Client: What surface of the target, an RNA polymerase sigma-like factor, does this minibinder cover?

Consultant: It starts across a largely helical face, rich in aromatic side chains, and the loops beside it. Every structure and binding outcome here is a prediction from modeled complexes, not a measurement.

Client: This is the target: MTKPVKNNYINNGDFLDALISYKKSCDLAKTSGSSKPQIPNYIGECFLKIAENLAKRPNFYAYTFKEEMVSDAIENMLMYFENFDPEKSKNPFAYFTQISWYAFVRRIAKEKKQQYIKYKVTESFGALDEGELLELGNGEIKQLEVYENMYDFIEKYEETEFKKKPLNEKTKGVELFMDEIIEQSLGETNE

And this is the starting binder: GEPLEGETEEERQERMQEETFDAFDAFHERMVAVGLAGENLLENFAEVQEQLMEELQEIADRN

Predicted structure:
Amino acid sequence: MTKPVKNNYINNGDFLDALISYKKSCDLAKTSGSSKPQIPNYIGECFLKIAENLAKRPNFYAYTFKEEMVSDAIENMLMYFENFDPEKSKNPFAYFTQISWYAFVRRIAKEKKQQYIKYKVTESFGALDEGELLELGNGEIKQLEVYENMYDFIEKYEETEFKKKPLNEKTKGVELFMDEIIEQSLGETNE
Amino acid sequence: GEPLEGETEEERQERMQEETFDAFDAFHERMVAVGLAGENLLENFAEVQEQLMEELQEIADRN
């Protein structure tokens, strides 16, 4: 008897088997000097389901840039999926969910940083001091609301984000370092 | 993993995936509750990822 198939879940065993089979195909192509095979449609569908379902979770669903988050996650999954080692893990769903989660958090942090910089530039130019240039009524009310929202955002951002971290050009490639950071953190904690 | 009594394979896979997402949700909320957000959360991820990996392994083992 055929069982019903639900569109929202992934069979972890089938996903694992597809990843193993693709790895074998890549190895054969490399040995033969042939072009790298295209990623099977099924693997791409798994990546998309993971990213889209994660974007619906409570910590993510309200962001206006969810399309960018999903795109980043798929890009990272495509970049790193050959690093998945079926000898170390039989749970590709969790592995790729971790990649997607990291990509989402990184995109959110990037968007908040950009908004912070925009507000700090606005503050440094004194744009909100132009209240005397606006007509009475809605102009003053709107300027006042913008002023308080801007400073509230700045204050909260500085409370939460300035505890640590420089943002530099090397952190732009954080997805390239994700697997390496995990492996090296075990070595670094041993001193 | 081990299926629950009467559970179909599709039901088991759906449960495992919901449990996995729940683990990420709970992990994320715990980090936010102690004041880690944004880049702070990413920077500290390596220190706390072992706890998350243990939870994910438990989910895999029971499914």

What lies against what?

Consultant: The binder's first helix runs from target Tyr9 past Phe93 and Arg57 to Trp101. Its second helix adds contacts around target Trp101 and Tyr102.

Client: For the first round, what does Q13R/Q17Y do?

Consultant: Predicted affinity decreases sharply. Binder Gln13 and Gln17 hydrogen-bond to the target backbone at Asn12 and Ile10. Both bonds vanish and the binder moves, although Tyr17 finds a bond to target Asn53. Larger side chains may fit this loop poorly, but neither mutation is tested alone. The starting design remains the running best.

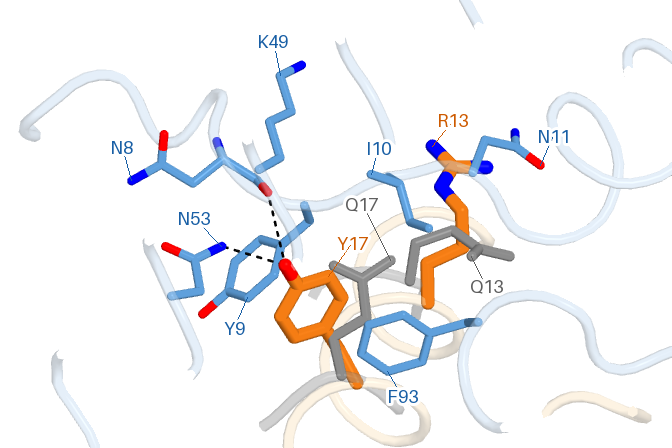
Q13R/Q17Y near target Tyr9, Ile10, Asn11 and Asn53, with old side chains gray, new ones orange and target residues blue. Dashes in these pictures mark polar contacts in a single prediction; the text goes by what most predictions agree on, which may be fewer bonds.

Client: What about E14Y/G35A?

Consultant: The predicted effect is positive, and both mutations are carried forward. Binder Glu14 only grazes target Tyr9, whereas Tyr14 rests against target Lys3. Ala35 has no steady partner, though alanine generally suits a helix better than glycine. The binder resettles, bringing its Met31 against target Trp101 and Met178 while giving up some second-helix contacts. Either mutation could be responsible.

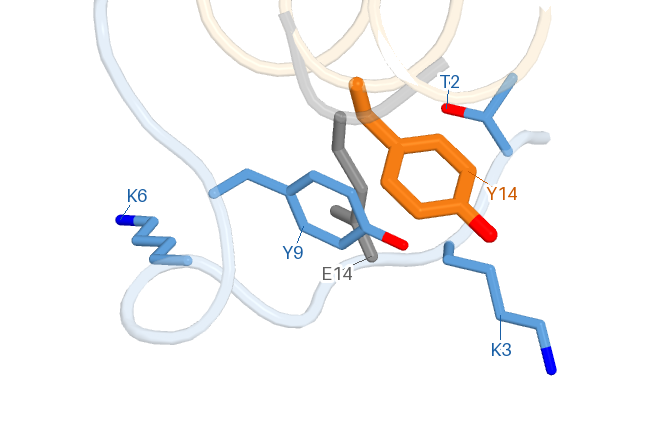
E14Y with target Lys3 and Tyr9.

Client: And T20R/F21N?

Consultant: That pair is far inferior by the score. Binder Thr20 sits against target Phe93 and Ala94, while Phe21 nestles among Asn53, Leu54, Arg57, Phe93 and Thr97. The variant cannot be placed reliably, so its contacts are unknown. Plausibly, asparagine cannot fill the ring's space and arginine crowds the adjoining patch.

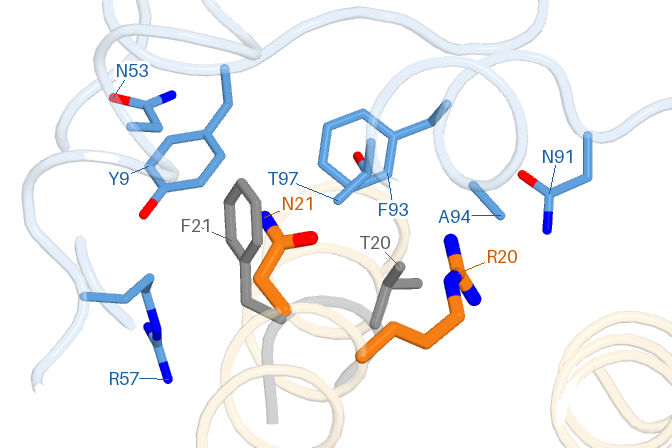
T20R/F21N laid onto the earlier pose, near target Arg57, Phe93, Ala94 and Thr97.

Client: How does F27L fare?

Consultant: It is predicted to destabilize the complex greatly. Leucine still touches target Trp101, as phenylalanine does, but binder Met31 loses target Met178, and binder Gln49 loses its hydrogen bond to target Tyr102. I infer that the broad aromatic ring supports this region in a way that a branched side chain cannot.

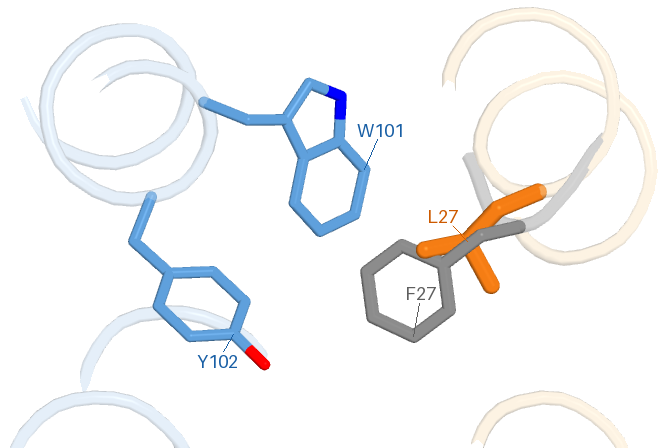
F27L beside target Trp101 and Tyr102.

Client: What happens with E18R/M31G?

Consultant: The predicted effect is strongly negative. In the running best, binder Glu18 forms a salt bridge with target Arg57, and Met31 lies against target Trp101 and Met178. No trustworthy arrangement emerges for the variant. Charge repulsion, lost hydrophobic contact and a helix loosened by glycine could all contribute.

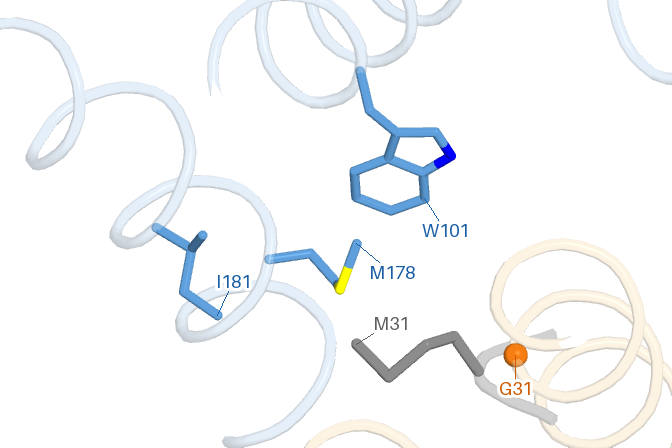
M31G with target Trp101, Met178 and Ile181.

Client: What comes of L41P/Q49R?

Consultant: Predicted affinity is essentially unchanged, so neither is kept. Binder Leu41 only brushes target Phe177, and proline has no lasting contact. Arg49 exchanges glutamine's bond to target Tyr102 and contact with Ile181 for glancing encounters with Tyr102, Gln184 and Glu188. This part of the interface seems tolerant.

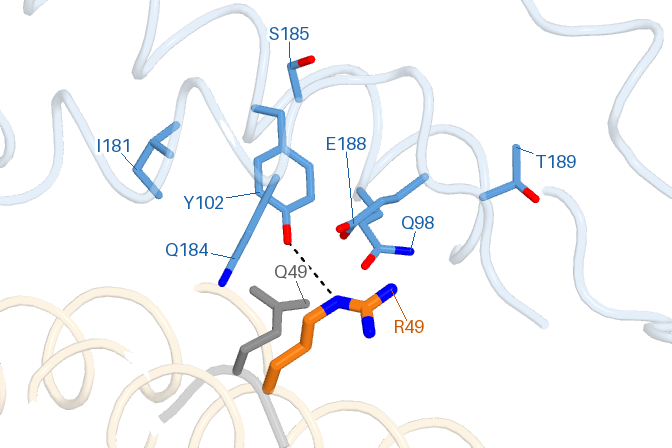
Q49R among target Tyr102, Ile181, Gln184 and Glu188.

Client: And Q17N/Q49T?

Consultant: This variant is superior by the score and becomes the running best. Binder Asn17, though shorter, preserves glutamine's contacts with target Tyr9, Ile10 and Phe93, including the bond to the Ile10 backbone. Thr49 gives up the bond to target Tyr102 and merely skims that residue and Gln98. These contacts don't explain the gain.

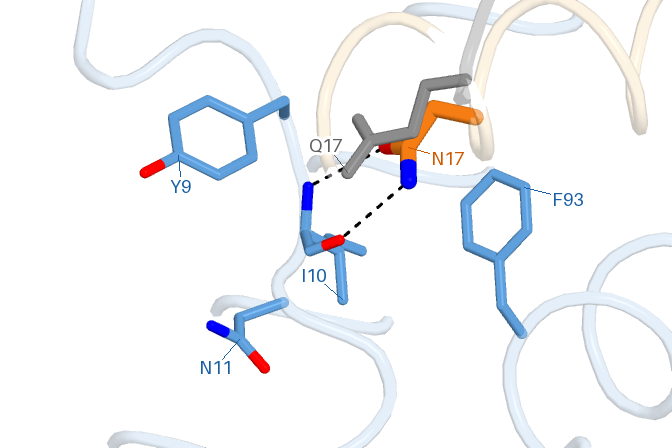
Q17N beside target Tyr9, Ile10 and Phe93.

Client: What does Q13S/T20S do?

Consultant: The predicted effect is neutral, and the running best stands. Binder Ser13 loses glutamine's bond to the target Asn12 backbone and only skims the loop. Ser20 keeps target Phe93 but not Ala94, while binder Met16 gains contact with Phe93. Small polar residues appear acceptable here, so the lost bond alone is unlikely to explain the first round.

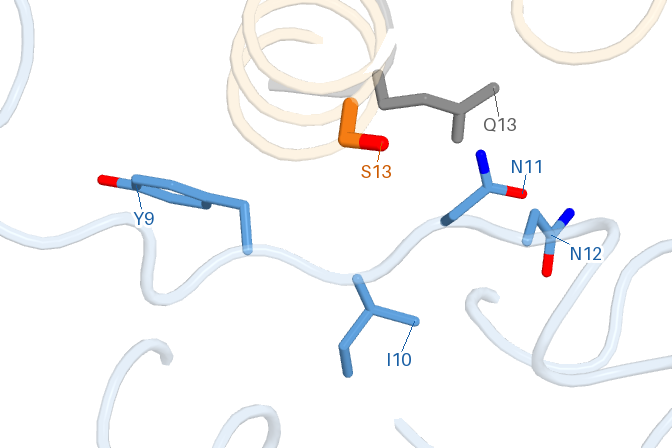
Q13S near target Tyr9, Ile10, Asn11 and Asn12.

Client: How about L42Q?

Consultant: It is predicted to stabilize the complex and is carried forward. Binder Leu42 at this stage rests on target Thr171, whereas Gln42 lightly touches Phe153 and Lys156. The complex rearranges: binder His28 gains a hydrogen bond to target Tyr147, and Met31 meets target Met150 and Phe153. The benefit probably comes from this new arrangement, since glutamine itself contacts so little.

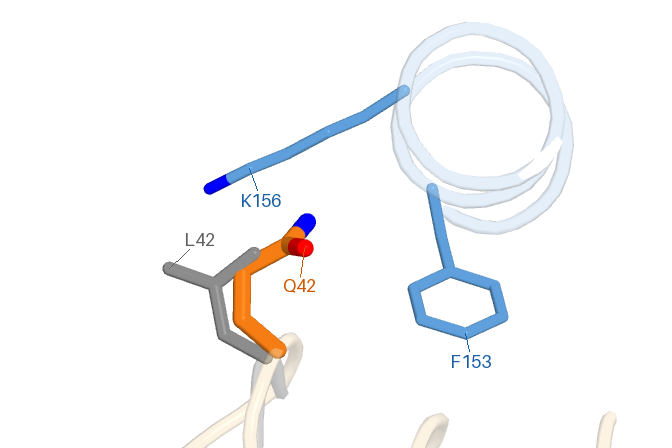
L42Q near target Phe153 and Lys156, with the old binder laid onto the new pose.

Client: What follows from D22E?

Consultant: The two designs are about level by the score, so binder Asp22 stays. Its salt bridge with target Arg57 dwindles to a faint contact with glutamate. Binder Glu18 and Asp25 also pair with that arginine, which may make this bridge dispensable.

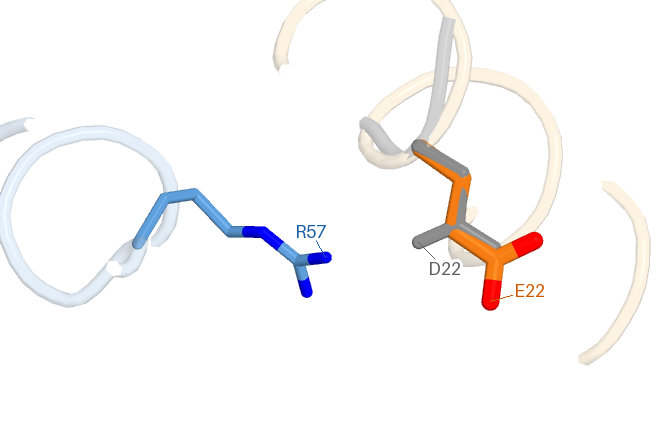
D22E beside target Arg57.

Client: And E11A/V32Y?

Consultant: Predicted affinity decreases. Binder Ala11 loses only glutamate's fleeting contact with target Met1. Val32 rests against target Val146, but Tyr32 finds no steady partner. The binder shifts, its Met31 trading target Met150 and Phe153 for Phe177 and Ile181, and its His28 losing target Tyr147. Tyrosine may be too bulky here, though its effect isn't isolated.

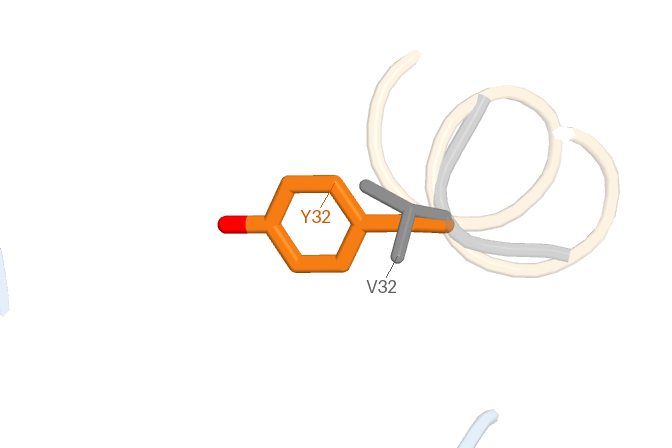
V32Y with the old binder laid onto the new pose and no target residue close enough to draw.

Client: What about E11Q/E29D?

Consultant: The complex is predicted to be about as stable as before, and neither is retained. Binder Gln11 lets go of target Met1, while Asp29 turns glutamate's slight contact with target Asn59 into a hydrogen bond. An added bond, perhaps exposed to competing water, need not bring a gain.

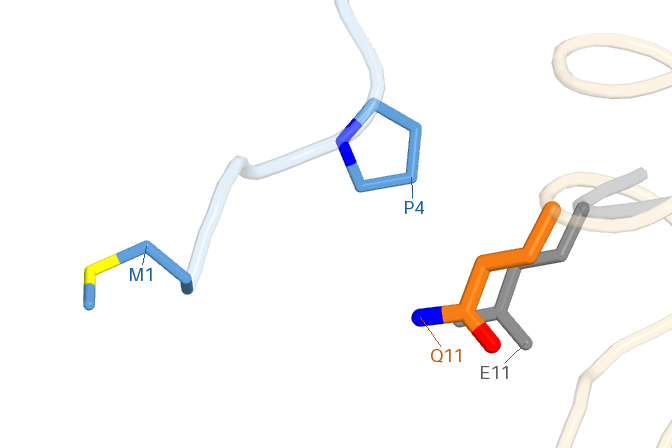
E11Q near target Met1 and Pro4.

Client: How does E10D/H28F turn out?

Consultant: The predicted effect is heavily negative. Binder Asp10 keeps glutamate's contact with target Tyr9 and adds a hydrogen bond. Phe28 stays against target Asn59 and Trp101 and reaches Phe177, but loses Phe60 and cannot make histidine's bonds to Trp101 and Tyr147. The binder moves, and its Met31 leaves target Trp101, Met150 and Phe153. Histidine's polar ring probably helps align this region.

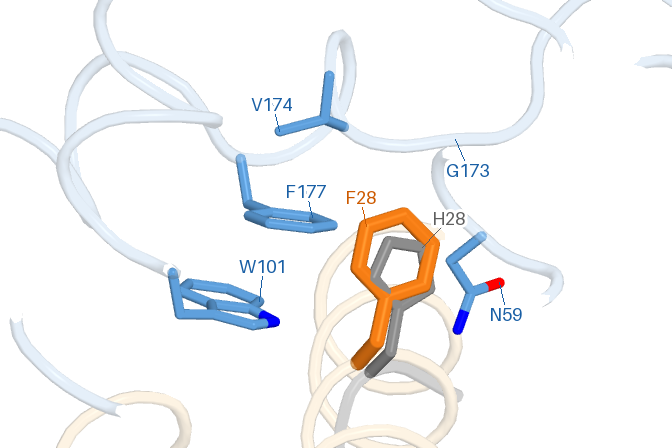
H28F near target Asn59, Trp101 and Phe177, with the old binder laid onto the new pose.

Client: And N17Q/A60Y?

Consultant: Predicted affinity holds roughly steady, so the running best is unchanged. Binder Gln17 makes the same contacts as asparagine, suggesting that either amide serves. Binder Tyr60 lies against target Lys90 and Asn91, where alanine only grazes Asn91, without a net benefit.

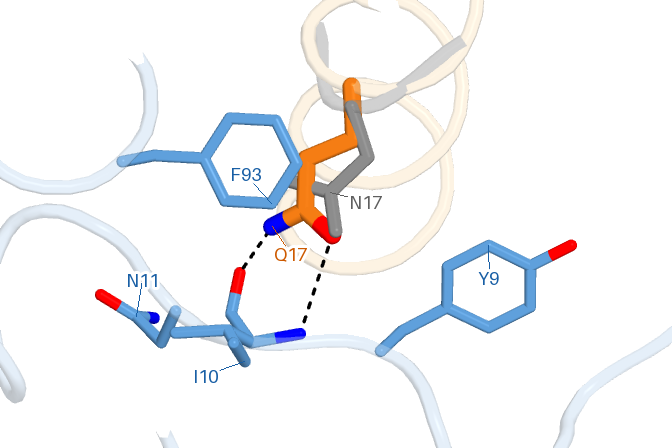
N17Q with target Tyr9, Ile10 and Phe93.

Client: What does E9N/E10D do?

Consultant: It is neither superior nor inferior by the score, and is not kept. Binder Asn9, like glutamate, just brushes target Asn11, and Asp10 again bonds to target Tyr9. Since E10D is tolerated here, H28F is the likelier cause of the earlier loss.

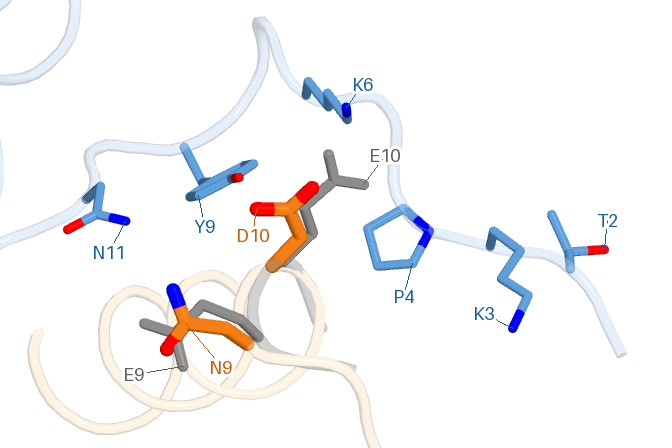
E9N/E10D near target Tyr9 and Asn11.

Client: Which design is best overall?

Consultant: The one carrying E14Y/Q17N/G35A/L42Q/Q49T, which is far superior to the start by the score and has a confidently predicted interface.

Its sequence is: GEPLEGETEEERQYRMNEETFDAFDAFHERMVAVALAGENLQENFAEVTEQLMEELQEIADRN

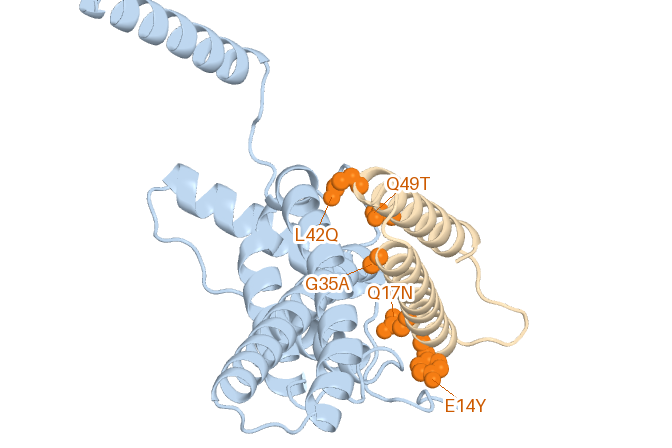
The whole final complex, with the target pale blue, the binder pale orange and side chains that differ from the start as orange spheres.

Client: So what does this target want from a binder?

Consultant: The predictions favor a first helix that carries most of the interface. That means an amide at binder position 17 for the target Ile10 backbone, Phe21 beside target Leu54 and Phe93, and acidic residues at 18 and 25 facing target Arg57. Around target Trp101, they favor aromatic rings at binder positions 24 and 27, a hydrogen-bonding histidine at 28 and hydrophobic Met31, which also meets target Met150 and Phe153. Compact Val32 suits target Val146. On the second helix, glutamine is preferred to leucine at 42, and Phe45 covers target Met150 and Phe153.

They disfavor leucine at binder position 27. With less certainty, because these mutations come in pairs, they argue against enlarging 13 and 17 together, arginine at 18 or 20, shrinking 21 or 31, phenylalanine at 28 and a bulky ring at 32.